# Designing an antibody Fv against an ArnR1-like winged helix-turn-helix domain-containing protein from Candidatus Hydrogenedentes

Target sequence: MAHNRAFVERQRDIRLEVLNRLYDQRSANAKPPSPDFVWERELLRTDCAPDEVRFALGYLAETGEIAADGCKYRITAAGIRAVERLLLDHEGD

Starting heavy (HC) and light (LC) chains, each numbered sequentially: VH: EVQLVESGGGVVQPGGSLRLSCAVSGFRFKVYKMHWVRQAPGKGLDWVSLIRRFARTGYYADSVKGRFTISRDSSKNSLYLQMNSLRTEDTALYYCAKQARKPDPGLSEPLDIWGQGTMVTVSS VL: DIQMTQSPSSLSASVGDRVTITCRASQSVGNYLNWYQQKPGKAPKLLIYVASNLESGVPSRFSGSGSGTDFTLTISSLQPEDFATYYCQQDYYSPRTFGPGTKVDIK

Here is the predicted structure of the unmutated complex.
């Protein structure tokens, strides 16, 4: 598989979308059980290819930005910090 | 007040190029997914492209892949669609649209704000 | 891609009529189905999201129902400003796809 600039940028963008989605879930905050978790199938909804989402999930689990429980995922404090850094860096745009 | 204003449409011959712009105001557009949707005269809505939040790359309908490029410029608060190798079937009114972020067990993401569109006519 | 169909393709109705429009997806989209209204010469306007949730500012005479593959938009008492084309749209599968539209005209 080629790892040119376009591929790297696309993978970064998909990882950010997964984090943003899980961040939104955390801030929407659902009731038990596991209000912070999102099923993988919901993360595969529109706008992203399934294999690219699965690659992003593996990466983010390894960096500790998300946590997995079977086919459910939640954002960790590290992931929250990453999203909030982006939000604060672009505040006032 | 939230506004999307498209511009840059016109008449071109097949094989030509156009760059559409969408001026965004009233919201932080970088934190929302943004779309282009087109409508051929007398026809229905046809999704063209999107760019994700904070993204540098876009996603495209198969019919435009390799010919169209979506981008944004946060310093100008603008979304762009570069259209190359235009074909007669690309003739349409082109809308930009904002994807919503709605509460839901999985968050629903309809297109909640639309511009008024800019007309692209590809004819010999 | 998910094929979306709508029925009828057009209809004529009088002010005060109850109007029902249906939308069918080629496979289940859960409840991730949106409805848009488009008046002549205007941009589409979001009416309903997640099958049955009314967007802010949309009159209560509009309602949506359904799940899976079959969805319905109902206008309980048609008003003059409701003469338009109505589009369903699924946002469960990539790419998101629109129905072909249902035109509602004055009888």

All structures and binding effects here, however believable, are computed rather than measured.

## Trial 1

Q: How do HC R28L and Y59H affect the starting design?

A: Computed binding goes down, so the starting design remains the running best. HC R28 hydrogen-bonds to the backbone of target L87 and H90, which a leucine side chain cannot do. HC H59 only grazes target D47, where tyrosine packed. Either loss could matter.

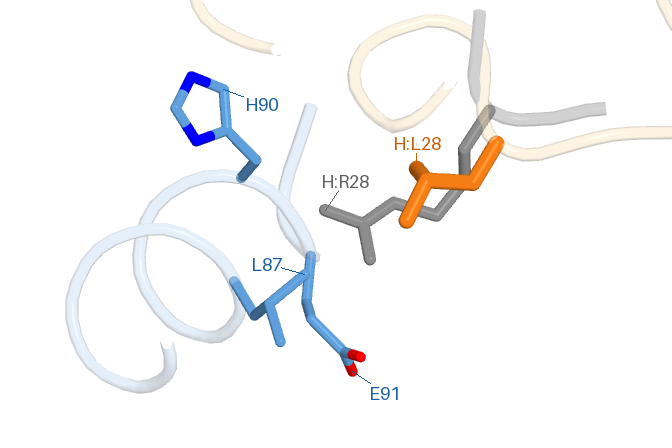
HC R28L near target L87, H90 and E91, with the old side chain gray, the new one orange and target residues blue. Each close-up shows one of several predicted models, with close polar atoms joined by dashes; only those that persist from model to model count as bonds in the text.

## Trial 2

Q: What follows from HC R53D with LC Y32Q?

A: The pair is predicted to diminish binding sharply and is dropped. The new complex cannot be modelled reliably. In the running best, HC R53 forms salt bridges with target E17 and D24, and LC Y32 touches target E42 and R45. An aspartate facing two acids is a plausible liability.

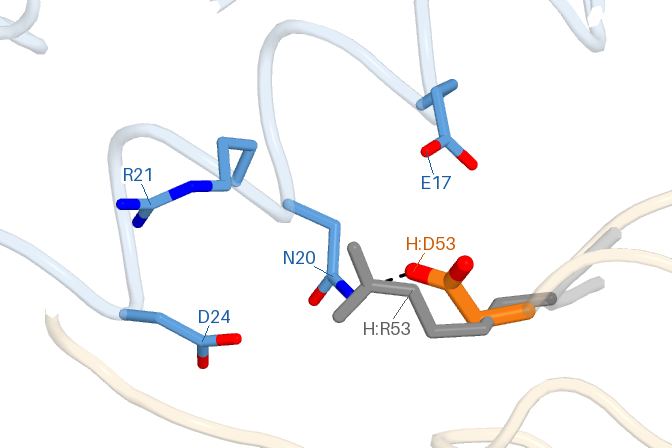
HC R53D with target E17, N20, R21 and D24.

## Trial 3

Q: What do HC L50S and E109R do together?

A: Computed binding falls steeply, and neither is kept. HC L50 rests against target D47, while HC E109 lies near the like charges of target E17 and D47. Reversing that charge looks attractive on paper, but the new pose is too uncertain to explain the result.

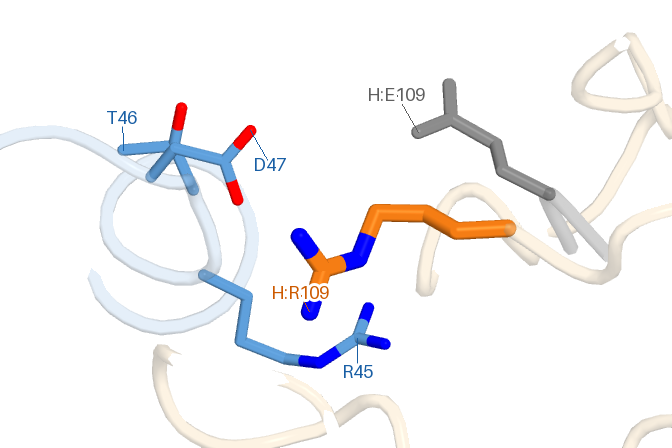
HC E109R with target R45, T46 and D47.

## Trial 4

Q: How does the combination of HC R53D, F54L and Y59W fare?

A: It is predicted to be deleterious and is discarded. HC D53 hydrogen-bonds to target N20, but both salt bridges vanish and its charge sits near target E17. HC L54 keeps target L86 and gains a backbone hydrogen bond to R12, while losing L87 and H90. HC W59 spreads over target R10, I14, D47 and C48, apparently without compensating.

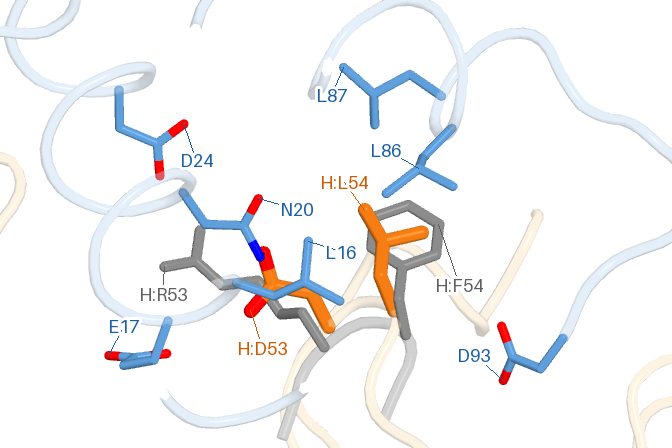
HC F54L and R53D with target E17, N20, D24, L86 and L87.

## Trial 5

Q: What happens with HC L50Y and R56Y?

A: Computed binding goes far down, leaving the running best unchanged. HC Y50 adds a hydrogen bond to target D47, and HC Y56 removes a like-charge pairing with target R12. However, HC K33 and R52 lose their polar links to target D47, so the larger ring at HC 50 may disturb its neighbors.

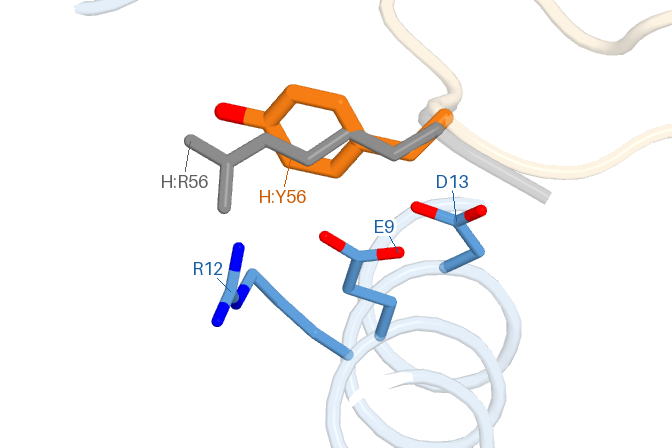
HC R56Y with target E9, R12 and D13.

## Trial 6

Q: What is the effect of HC A55M with LC S94T?

A: A large drop in binding is predicted, and both are set aside. HC M55 reaches beyond target D13 to L16, and LC T94 turns a glancing contact into a hydrogen bond with target D47. Yet HC R28 and K30 lose hydrogen bonds to target H90. Extra bulk may shift the fit.

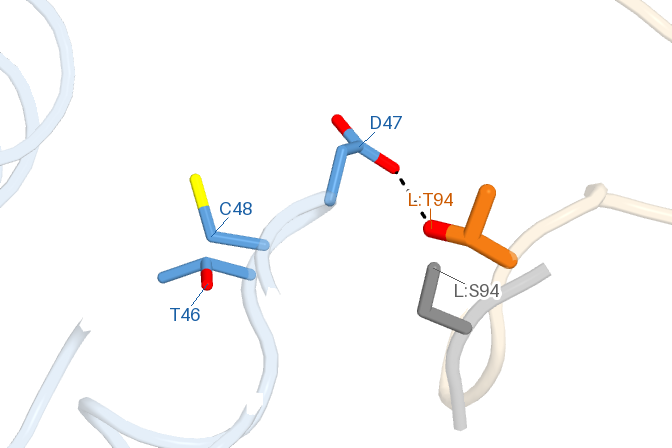
LC S94T with target T46, D47 and C48.

## Trial 7

Q: How do HC V31G and R101K compare with the running best?

A: They are predicted to be about neutral and are not adopted. Glycine gives up a faint contact with target L87, and lysine only brushes target D24, where arginine formed a salt bridge. That bridge seems dispensable here, perhaps because HC R53 also pairs with target D24.

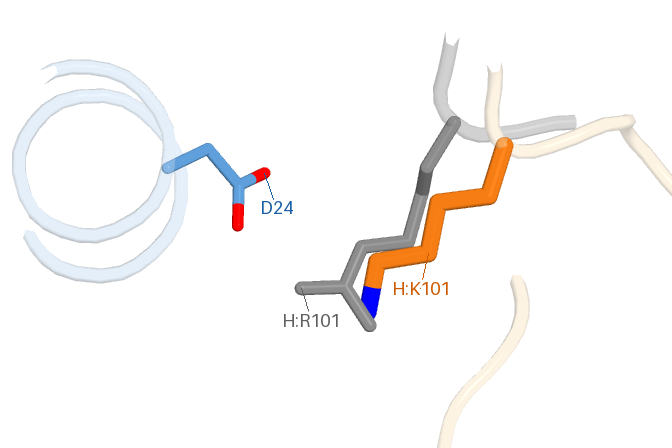
HC R101K with target D24.

## Trial 8

Q: What comes of HC R52K and R56H?

A: They are predicted to diminish binding, so the running best stands. HC K52 still touches target E17 but loses C48, and its hydrogen bond moves from the backbone of target D47 to T46. HC H56 retains target E9 and D13. HC K33 loses its salt bridge to target D47, which may contribute.

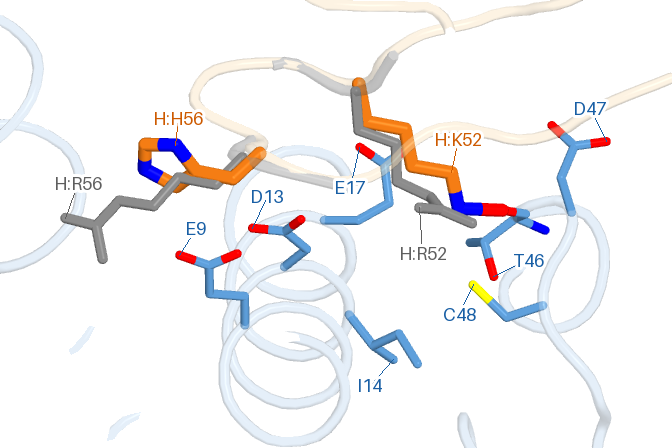
HC R52K and R56H with target E9, D13, E17, T46, D47 and C48.

## Trial 9

Q: What do HC F54Y, Y59H and S108R bring?

A: Computed binding goes down, and all three are dropped. HC Y54 holds target L86 and H90 but loses L87, possibly because a hydroxyl suits this hydrophobic patch poorly. HC H59 gains a hydrogen bond to the backbone of target D47. Neither residue at HC 108 makes a lasting contact.

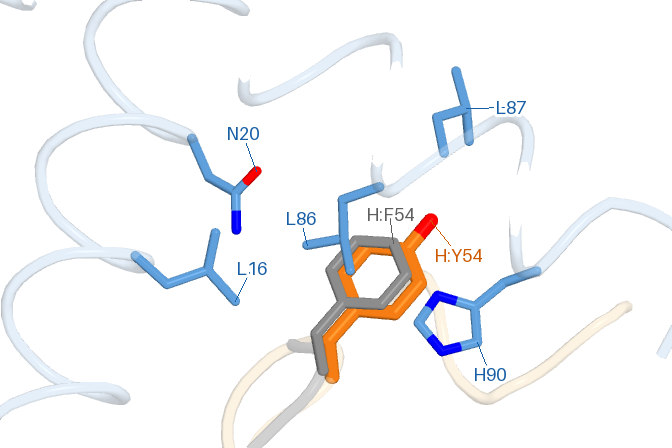
HC F54Y with target L86, L87 and H90.

## Trial 10

Q: How does the design respond to HC F29V and R52Y?

A: The pair is predicted to boost binding and becomes the running best. HC Y52 keeps arginine's contact with target E17 and its hydrogen bond to the D47 backbone, and adds packing and a hydrogen bond with D47 itself. HC Y59 now engages target R10, although bonds to target H90 are lost. HC 29 has no stable contact before or after, so tyrosine is the likelier contributor, though it is not tested alone.

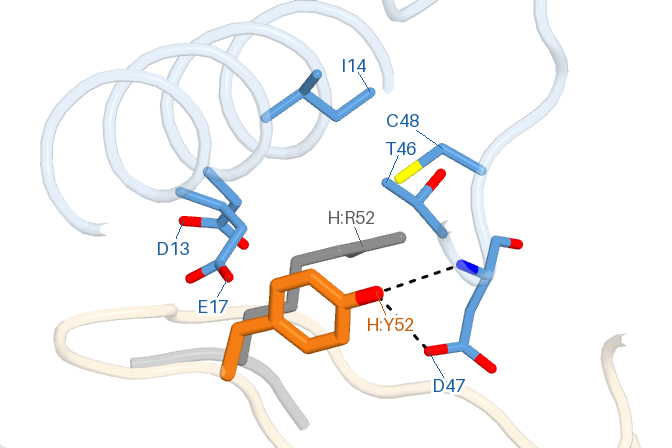
HC R52Y with target E17, T46, D47 and C48.

## Trial 11

Q: What results from HC R56S, HC K102G and LC D91E?

A: The set is predicted to be strongly deleterious and is not kept. HC S56 preserves the backbone hydrogen bond to target D13 but loses arginine's packing against E9 and R12. LC E91 gains a salt bridge with target R45, while HC 102 stays out of contact. HC Y52 also loses both hydrogen bonds to target D47. These losses may outweigh the new bridge.

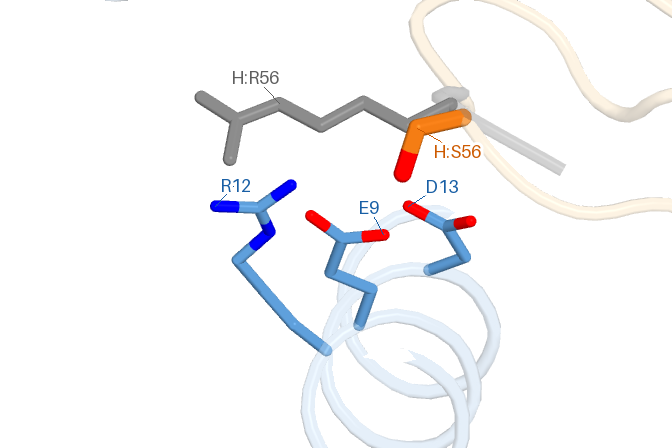
HC R56S with target E9, R12 and D13.

## Trial 12

Q: What about HC V31L with LC Y32H and R96Q?

A: Computed binding declines, and the running best stays. HC L31 has less contact with target L87 than valine had, and LC H32 keeps target R45 but loses E42. Uncharged LC Q96 gives up the salt bridge to target D47, a plausible cost.

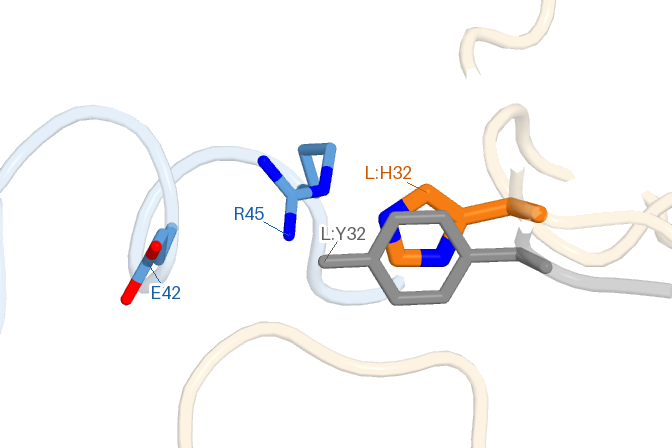
LC Y32H with target E42 and R45.

## Trial 13

Q: How do HC Y52F, A55T and L107Y perform?

A: They are predicted to diminish binding greatly and are discarded. HC F52 touches target E17 and C48 but loses the hydrogen bonds to D47. HC T55 puts a branched side chain against target D13, and HC Y107 gains contacts with target R21, D24 and R45. Crowding at HC 55 would fit trial 6, but no single cause is isolated.

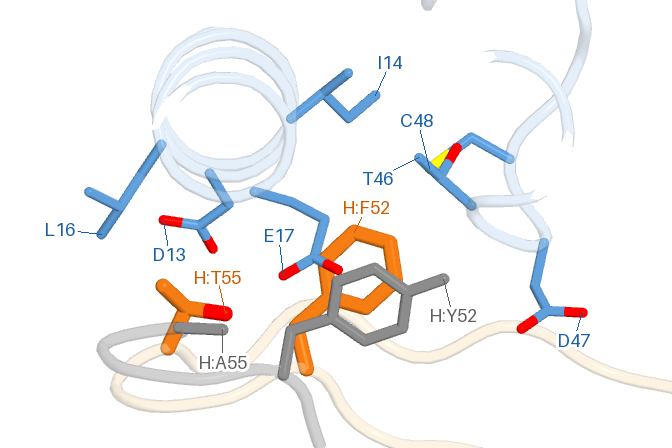
HC Y52F and A55T with target D13, E17, D47 and C48.

## Trial 14

Q: What changes with HC P103V and LC Y32K?

A: Computed binding goes up, and both enter the running best. HC V103 nestles against target D24 and A28, where proline made no lasting contact. LC K32 gives up hydrogen bonds to target E42 and R45 and brings a positive charge near R45. That looks unfavorable, so the new valine packing is the more plausible source of the gain.

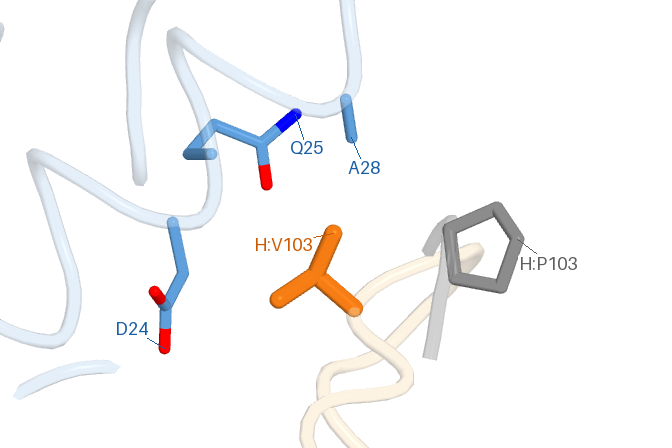
HC P103V with target D24, Q25 and A28, the old binder overlaid on the new pose.

## Trial 15

Q: What is the outcome of HC L50S with R53Y?

A: Predicted binding drops sharply, so neither is retained. HC Y53 still lies against target N20 but cannot form salt bridges with E17 and D24. HC 50 only skims target D47 before and after, yet LC R96 loses its bridge to that residue. Lost charge pairing is a likely explanation.

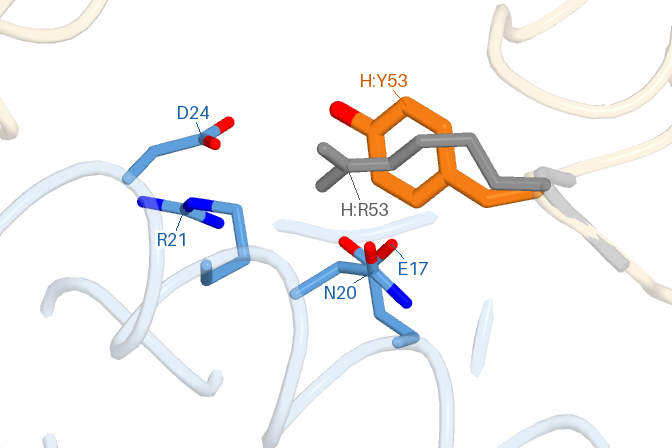
HC R53Y with target E17, N20, R21 and D24.

## Trial 16

Q: How does HC R56S fare alongside LC D91E and Y92W?

A: The combination is predicted to be highly deleterious and is dropped. HC S56 hydrogen-bonds to target R12 but again loses arginine's packing. LC E91 gains a backbone hydrogen bond to target R45, while LC W92 loses one and keeps its packing there. The result echoes trial 11, though HC R56S and LC D91E cannot be separated.

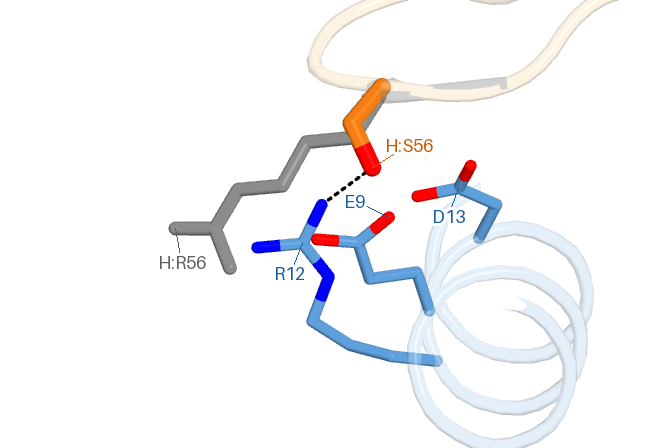
HC R56S with target E9, R12 and D13.

## Trial 17

Q: What do HC T57S and LC Y92F do?

A: Computed binding goes down steeply, and the running best holds. HC S57 keeps one hydrogen bond to target D13 but loses the backbone bond and the packing against E9. LC F92 loses target R45 and only grazes T46. The missing methyl and hydroxyl groups may each help seat a loop.

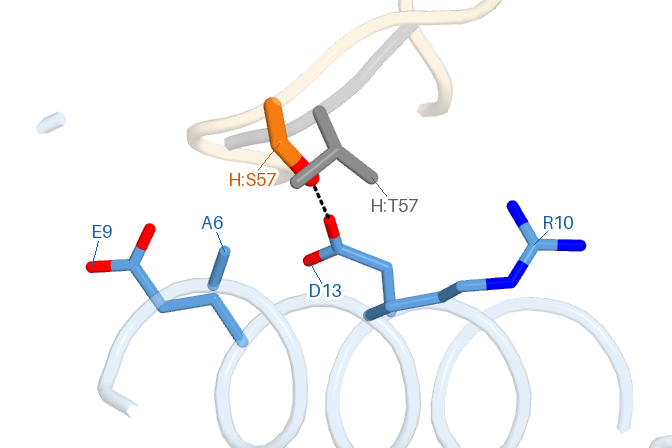
HC T57S with target A6, E9, R10 and D13.

## Trial 18

Q: What follows from HC Y52L, F54M and G106P?

A: They are predicted to be beneficial and are carried forward. HC L52 trades target E17 and D47 for packing against C48, so tyrosine's hydrogen bonds appear replaceable. HC K33 now forms a salt bridge with target D47 and a hydrogen bond to the T46 backbone. HC M54 preserves phenylalanine's contacts with target R12, L86 and L87. HC P106 loses glycine's faint contacts but may stiffen its loop. The credit cannot be divided among the three.

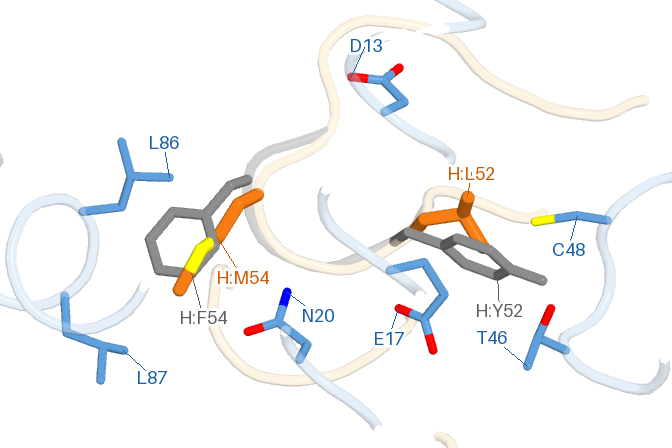
HC F54M and Y52L with target E17, T46, C48, L86 and L87.

## The overall best design

The best design comes from trial 18 and is predicted to bind far better than the start, with a confidently modelled interface. It carries HC F29V, R52L, F54M, P103V and G106P, plus LC Y32K.

Final sequence: VH: EVQLVESGGGVVQPGGSLRLSCAVSGFRVKVYKMHWVRQAPGKGLDWVSLILRMARTGYYADSVKGRFTISRDSSKNSLYLQMNSLRTEDTALYYCAKQARKVDPPLSEPLDIWGQGTMVTVSS VL: DIQMTQSPSSLSASVGDRVTITCRASQSVGNKLNWYQQKPGKAPKLLIYVASNLESGVPSRFSGSGSGTDFTLTISSLQPEDFATYYCQQDYYSPRTFGPGTKVDIK

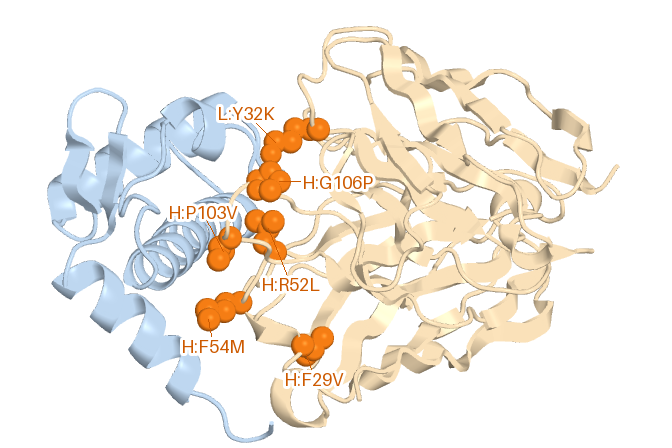
The final complex, with the target pale blue, the binder pale orange and side chains that differ from the start as orange spheres.

## What this target wants from a binder

Because substitutions come in groups, these preferences are inferences. The predictions favor positive side chains facing the target's acids: HC R53 at E17 and D24, HC K33 at E17 and D47, and LC R96 at D47. Along the target helix bearing E9, R12 and D13, they favor small HC A55, long HC R56, and HC T57 with both its methyl and hydroxyl.

They also favor hydrophobic packing by HC L50 at target D47, HC L52 at C48, HC M54 at L86 and L87, and HC V103 at D24 and A28. Tyrosine is preferred at HC 59, by target R10, and at LC 92, by target R45.

The predictions argue against removing the charge at HC 53, enlarging HC 55, or replacing HC L50 or R56 with serine or tyrosine. A new hydrogen bond or one fewer like-charge pairing is no guarantee of better computed binding, especially when neighboring contacts are lost.